# Side-chain swaps in a minibinder against a *Jonesia denitrificans* antioxidant protein

The target was an alkyl hydroperoxide reductase/thiol-specific antioxidant/Mal allergen protein from *Jonesia denitrificans*, or possibly one domain of it: MIGVGARPAQRVLRDTHGTPFAVGGVMPRPMCLVFLPFAFSPVCHREVGGLSDRFPAFSDAGVDLVFVTCDPLFSLKAWAEQNRFSGVFLSDFWPHGDLSRAFGVFDETDGFAHRGSFLLDGTGVVRWSTRVGRGESRDLDTHLDALDVVRPGSATFLP

The starting design was a 63-residue minibinder: MEGIEYLDLSAKYYLKYLNEYLEKYRENGLDEEELKELEEEKKVFIKWMEKLKEKFKNGDIYI

Folding the sequences together gives this model.
Amino acid sequence: MIGVGARPAQRVLRDTHGTPFAVGGVMPRPMCLVFLPFAFSPVCHREVGGLSDRFPAFSDAGVDLVFVTCDPLFSLKAWAEQNRFSGVFLSDFWPHGDLSRAFGVFDETDGFAHRGSFLLDGTGVVRWSTRVGRGESRDLDTHLDALDVVRPGSATFLP
Amino acid sequence: MEGIEYLDLSAKYYLKYLNEYLEKYRENGLDEEELKELEEEKKVFIKWMEKLKEKFKNGDIYI
Repeated sequence: MIGVGARPAQRVLRDTHGTPFAVGGVMPRPMCLVFLPFAFSPVCHREVGGLSDRFPAFSDAGVDLVFVTCDPLFSLKAWAEQNRFSGVFLSDFWPHGDLSRAFGVFDETDGFAHRGSFLLDGTGVVRWSTRVGRGESRDLDTHLDALDVVRPGSATFLP
Repeated sequence: MEGIEYLDLSAKYYLKYLNEYLEKYRENGLDEEELKELEEEKKVFIKWMEKLKEKFKNGDIYI
């Protein structure tokens, strides 16, 4: 898993509406990037649902909330729409695992993304990250606490 | 809902939405290059799902 201070190269993925969406590099807003093993998984459902319920906190901080799985786009689309989750959903299936590999969370043996989260600033630098093991759920409150790093009035990261 | 049922659910909805998309595509004309990419994507996904299901049955993986 890449660490705080890393700056992965920009990649463009498709969101569940088929629209290109850039991750990394210079971006309009900071981004909370949440990798998940599979759509429809009960653990993933609880994590995404919990962060989706807290979407106003991300919006108020001016931070994009972005979920990534290695599911193909149509699977991910069905899952996100059926549950009316807030946030952006990106498929890392085609090419398989390219973004997940760049963040060091791709399982090369089994082809899914591990449970890692990253907060990127507007220049694409990782400012905070967390990871849990297989079968474990992330602490969602730590994601909210991390937003303080990029809130207006916090210590500046202007270059 | 532990186990592998969610992999079957994922595959079910992938194929459903893919087929619906292809029907609309036939009605509005086909881009041959996009069709080729969708067929290759489908092939890769099915092979990946089969591998994962085998590993789950053998107790070789959990997520």

The binder's first helix lay across the target's Phe38, Phe40 and the stretch from Pro72 to Gln82. Its second helix covered the target's Phe93, Trp94 and Asp110, and its tail reached the target's Arg115, Arg134 and Gly135. All structures and binding outcomes described here were computed, not measured. Each variant was compared with the baseline, the best design up to that point.

## Histidine in place of Ser10

Histidine in place of Ser10 sharply lowered predicted affinity. The serine, in the first helix, had touched the target's Phe40 and hydrogen-bonded to its Ser75. The variant could not be placed reliably, perhaps because a rigid, polar ring fitted this space poorly.

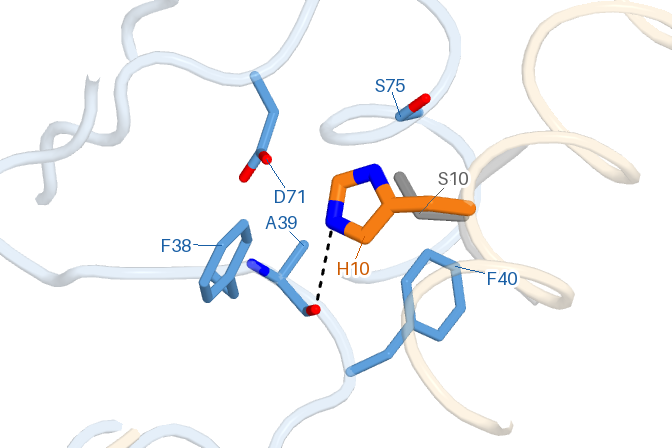
Histidine (orange) in place of Ser10 (gray), with target residues in blue, including Phe40, Asp71 and Ser75. Here and below, any dashes link polar atoms that lie close in one sampled model; only those that persist from model to model count as bonds in the text.

## Phenylalanine in place of Leu7, valine in place of Ile63

For this pair, the predicted change in binding was a decrease. Position 7 still met the target's Phe38. In the tail, valine retained the target's Pro37 and Phe38 but lost Phe112, and backbone hydrogen bonds to the target's Arg115, Arg134 and Gly135 disappeared. A loosened tail was a plausible cause, although neither swap was tested alone.

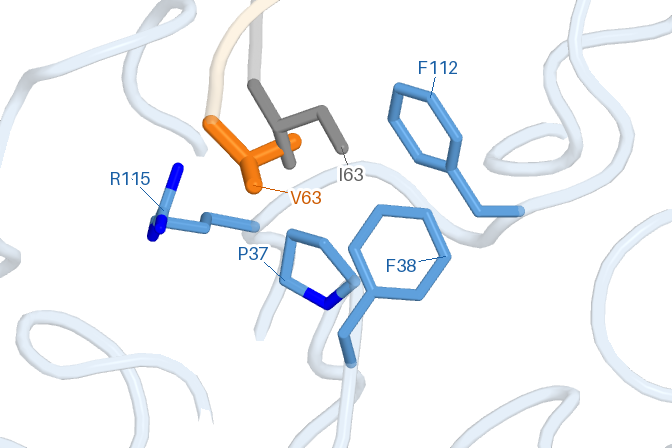
Valine in place of Ile63, with target Pro37, Phe38, Phe112 and Arg115.

## Lysine in place of Glu2, leucine in place of Phe45

These swaps badly hurt modelled binding. Glu2 had only grazed the target's Pro42, whereas Phe45, in the second helix, had rested on its Pro72 and Phe93. Loss of the ring seemed the likelier cause, but there was no dependable complex to inspect.

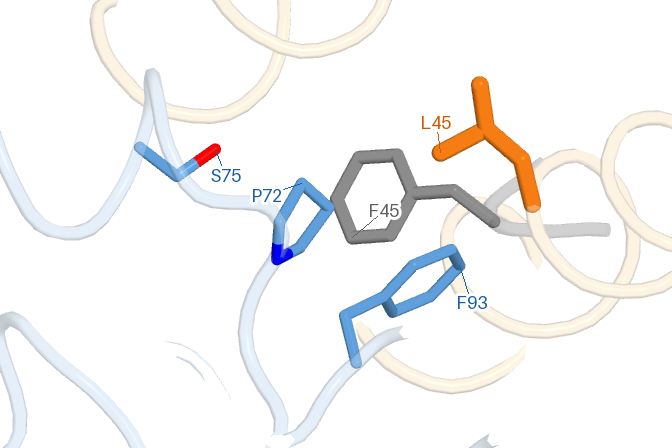
Leucine in place of Phe45, with target Pro72, Ser75 and Phe93.

## Proline in place of Tyr14, asparagine in place of Glu40

This variant was predicted to bind far worse. Tyr14 had contacted the target's Pro72 and Phe74, and Glu40 its Trp94; afterwards the binder's position was uncertain. Proline lacks the amide hydrogen that a helix uses and may have distorted the first helix, though the asparagine could also have contributed.

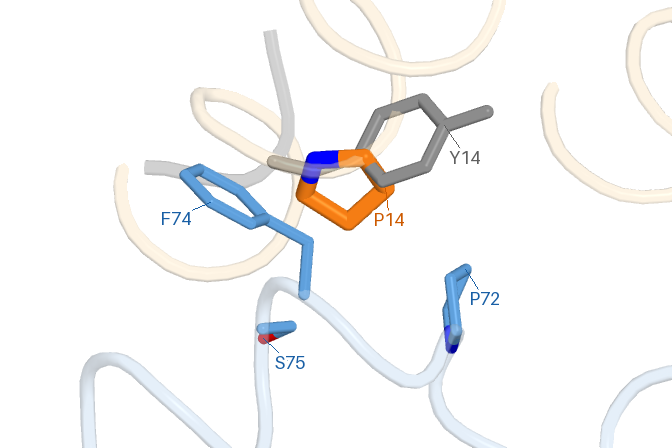
Proline in place of Tyr14, with target Pro72, Phe74 and Ser75.

## Aspartate in place of both Ser10 and Glu41

Together, the aspartates greatly lowered computed affinity. No trustworthy arrangement emerged. Asp10 would have put a negative charge near the target's Asp71, while shortening Glu41 may have withdrawn it from the target's Phe93 and Trp94.

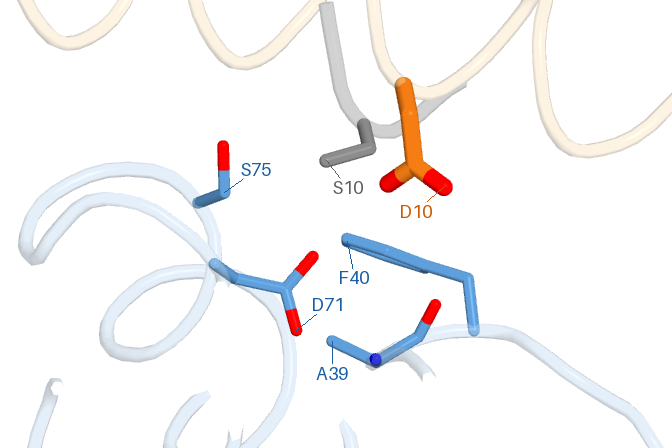
Aspartate in place of Ser10, overlaid on the earlier design's pose, with target Ala39, Phe40, Asp71 and Ser75.

## Glutamine in place of Tyr17, tryptophan in place of Tyr62

The modelled effect of these swaps was a large decrease in binding. Tyr17 had spanned the target's Phe74, Lys77 and Ala78, but glutamine reached only Phe74. Trp62 stayed against the target's Arg134, yet the tail lost its backbone hydrogen bonds to that residue, Arg115 and Gly135. Either swap could have been responsible.

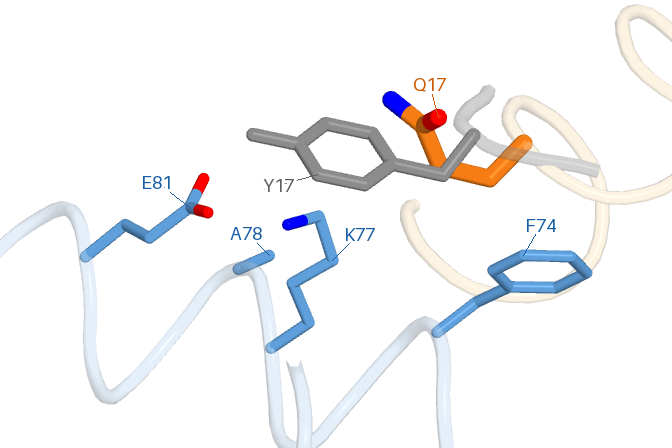
Glutamine in place of Tyr17, with target Phe74, Lys77, Ala78 and Glu81.

## Glycine in place of Tyr17

Glycine in place of Tyr17 helped predicted binding, and this variant replaced the starting design as the baseline. Glycine scarcely reached the target's Phe74, and the binder's Tyr6 and Ser10 drew away from the target's Pro42 and Phe40, respectively. However, Tyr14 gained a backbone hydrogen bond to the target's Ser75. Removing the side chain may have let the first helix settle more favorably.

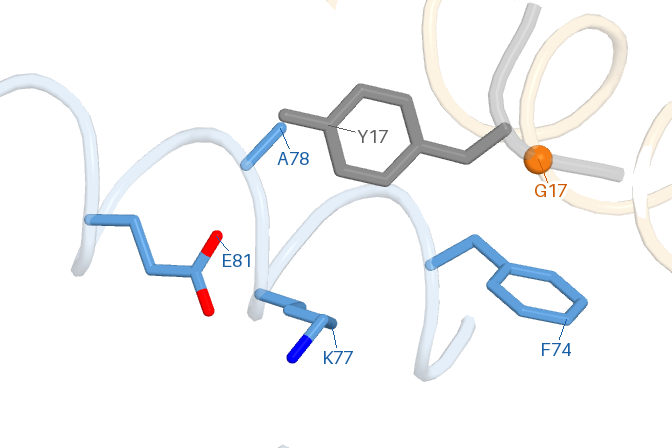
Glycine in place of Tyr17, with target Phe74, Lys77, Ala78 and Glu81.

## Aspartate in place of Tyr14

The Asp14 variant was expected to bind worse. Aspartate stayed against the target's Pro72 and hydrogen-bonded to its Ser75 and the backbone of Phe74 and Ser75, but the ring's packing against Phe74 was gone. The binder's Ser10 also lost hydrogen bonds to the target's Asp71 and Ser75, as did Ile63 to the target's Arg115. These losses apparently outweighed the gains.

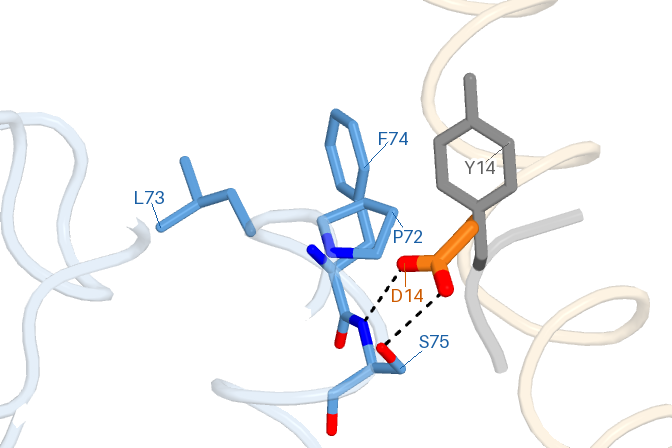
Aspartate in place of Tyr14, with target Pro72, Leu73, Phe74 and Ser75.

## Lysine in place of Glu23

Lysine in place of Glu23 left predicted affinity essentially unchanged and was not retained. Neither side chain made lasting contact with the target from this part of the first helix, which probably explained why reversing the charge mattered little.

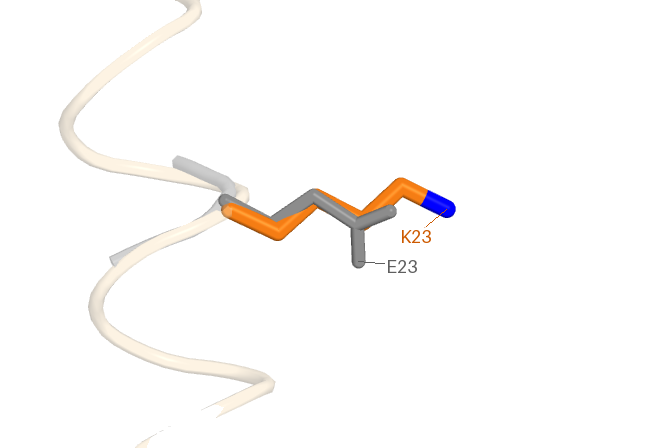
Lysine in place of Glu23, with no target residue near enough to be drawn.

## Valine in place of Gly17

For valine at position 17, the computed change in binding was a steep decrease. Valine restored contact with the target's Phe74, and the binder's Tyr6 and Ser10 regained their earlier packing. Yet Tyr14 and Tyr62 lost their backbone hydrogen bonds to the target's Ser75 and Arg134, respectively. This near reversal of the glycine swap suggested that a side chain here propped the helix in a less favorable position.

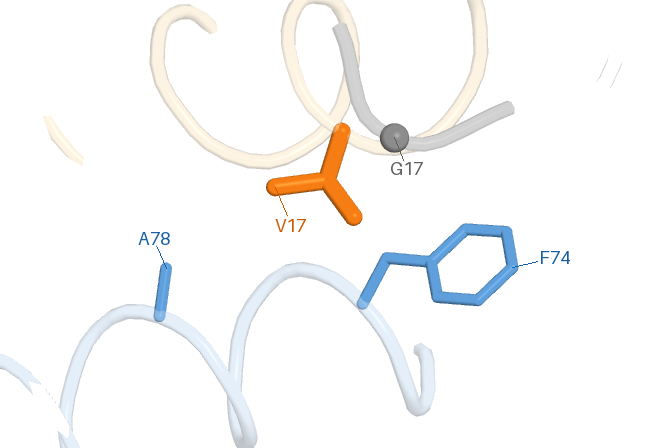
Valine in place of Gly17, with target Phe74 and Ala78.

## Valine in place of Tyr6

This swap helped modelled binding and joined Gly17 in the baseline. Valine kept the first helix against the target's Phe38 and Phe40, while contact with the target's Phe112 passed from the binder's Ile63 to Ile61. A compact hydrophobic group appeared sufficient beside these rings, although the contacts did not clearly explain the gain.

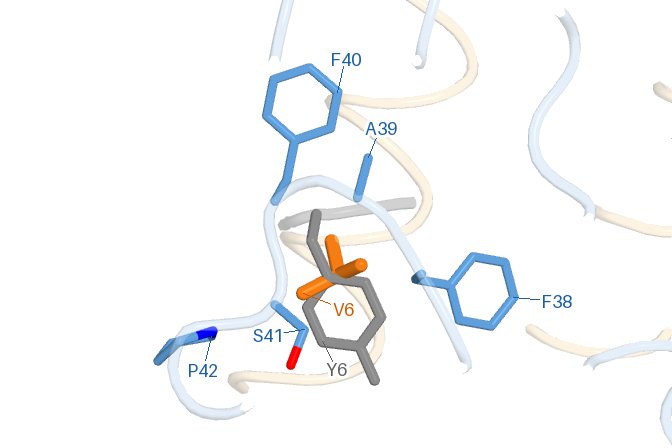
Valine in place of Tyr6, with target Phe38, Phe40, Ser41 and Pro42.

## Tryptophan in place of Tyr62

The Trp62 variant was predicted to bind about as well, so tyrosine stayed. Either aromatic residue lay against the target's Arg134 and kept the backbone hydrogen bond to it. This pointed to Gln17 as the problem in the earlier pairing, though the baseline had since changed.

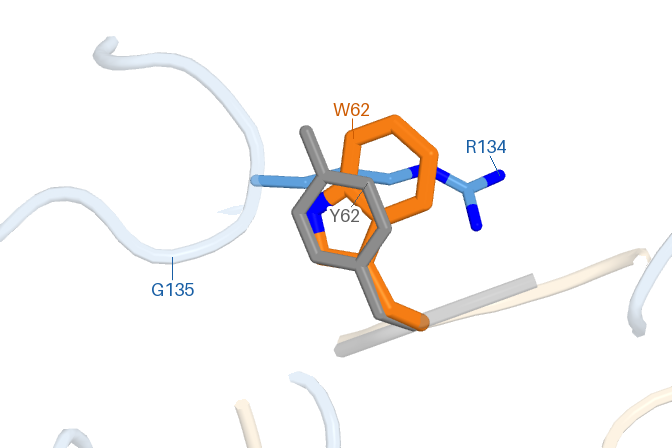
Tryptophan in place of Tyr62, with target Arg134 and Gly135.

## Leucine in place of Tyr14, lysine in place of Ile63

These swaps severely lowered predicted affinity. The binder could no longer be positioned with any certainty. Leucine removed the ring beside the target's Pro72 and Phe74, while lysine brought a positive charge to its nonpolar Pro37 and Phe38, near Arg115. Either might have unsettled the interface.

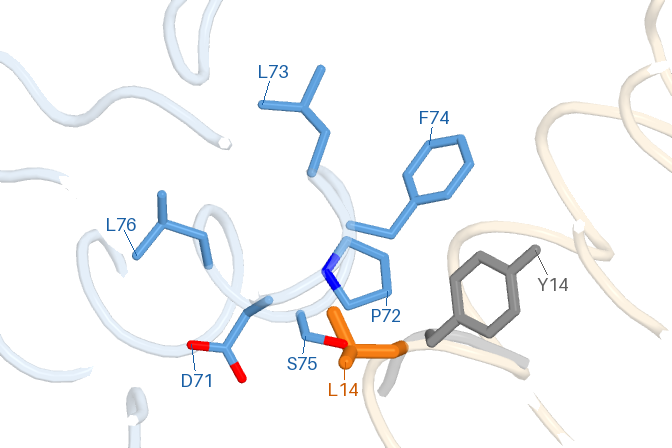
Leucine in place of Tyr14, overlaid on the earlier design's pose, with target residues Asp71 through Leu76.

## Isoleucine in place of Ser10, aspartate in place of Tyr14

The computed effect of this pair was an increase in binding, and both swaps entered the baseline. Where serine had hydrogen-bonded to the target's Asp71 and Ser75, isoleucine nestled among its Phe38, Ala39, Phe40 and Asp71. Asp14 hydrogen-bonded to the backbone of the target's Phe74 and Ser75, despite the like charge of nearby Asp71. That backbone lay at the start of a helix, where exposed amides often welcome a carboxylate.

Asp14 alone had been unfavorable on an earlier baseline, where it cost Ser10 its hydrogen bonds. Isoleucine did not depend on those bonds, which may have made the swaps compatible.

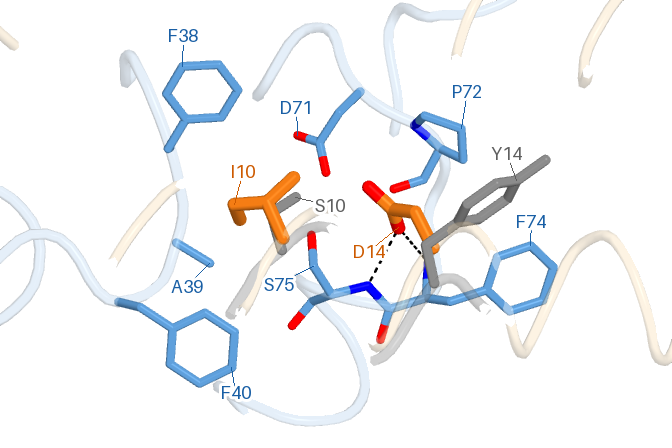
Isoleucine in place of Ser10 and aspartate in place of Tyr14, with target Phe38, Phe40, Asp71, Phe74 and Ser75.

## Leucine in place of Phe45

On its own, leucine in place of Phe45 greatly hurt predicted binding. It still touched the target's Pro72 and Phe93, but the binder shifted, and its Val6, Leu7 and Leu9 lost the target's Ser41, Phe38 and Phe40, respectively. New contacts elsewhere evidently did not compensate. The ring thus seemed to help set the whole binder's orientation.

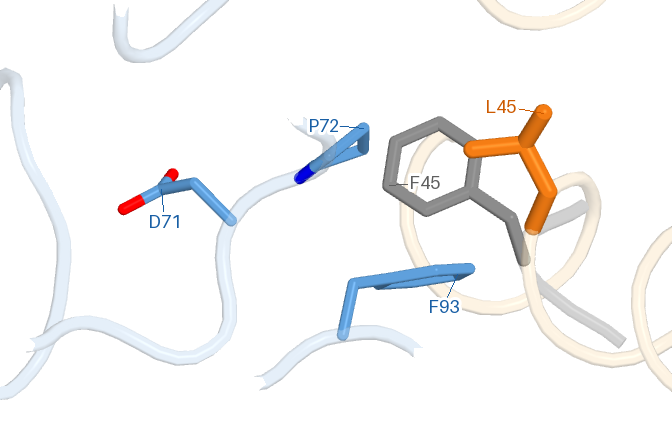
Leucine in place of Phe45, with target Asp71, Pro72 and Phe93.

## Arginine in place of Glu37, valine in place of Leu52

This variant was expected to bind about as well as the baseline and was not adopted. In the second helix, Arg37 still lay against the target's Trp94 but lacked glutamate's hydrogen bond. Val52 kept the target's Phe38 while losing Asp110 and Phe112. Gains elsewhere, including a hydrogen bond from the binder's Trp48 to the backbone of the target's Gly111, may have offset the losses.

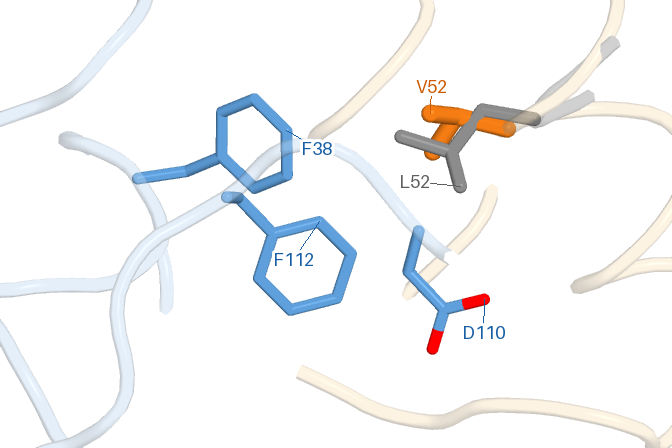
Valine in place of Leu52, with target Phe38, Asp110 and Phe112.

## The final design and the target's preferences

The best design carried valine in place of Tyr6, isoleucine in place of Ser10, aspartate in place of Tyr14 and glycine in place of Tyr17, and was predicted to bind far better than the start.

Its sequence was: MEGIEVLDLIAKYDLKGLNEYLEKYRENGLDEEELKELEEEKKVFIKWMEKLKEKFKNGDIYI

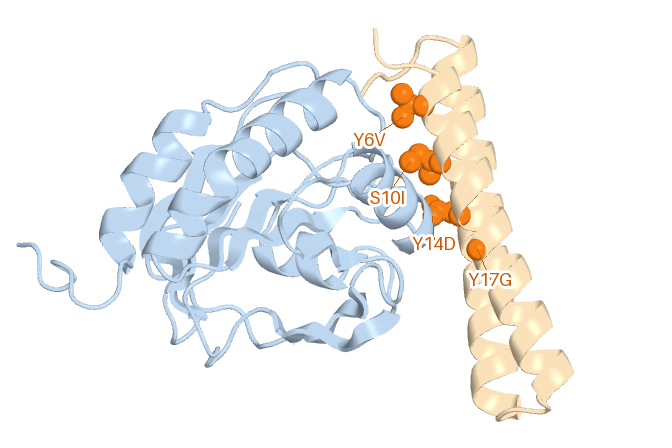
The final complex, with the target pale blue, the binder pale orange and side chains that differ from the start as orange spheres.

In the first helix, the predictions favored branched hydrophobic residues at positions 6 and 10 against the target's Phe38–Ser41 loop. They favored aspartate at 14 against the target's Phe74–Ser75 backbone only alongside Ile10, and glycine at 17 over tyrosine or valine. In the second helix, they preferred phenylalanine to leucine at 45. The binder's Trp48, lodged among the target's Phe38, Phe93 and Phe112, and its Lys55, salt-bridged to the target's Asp110, looked important but were never varied. In the tail, they accepted tyrosine or tryptophan at 62 and favored keeping Ile63 and the backbone hydrogen bonds to the target's Arg115, Arg134 and Gly135.

The predictions argued most directly against histidine at 10, valine at 17 and leucine at 45. Aspartate at 10, proline or leucine at 14, glutamine at 17, and valine or lysine at 63 also seemed best avoided, although each was tried only with another swap.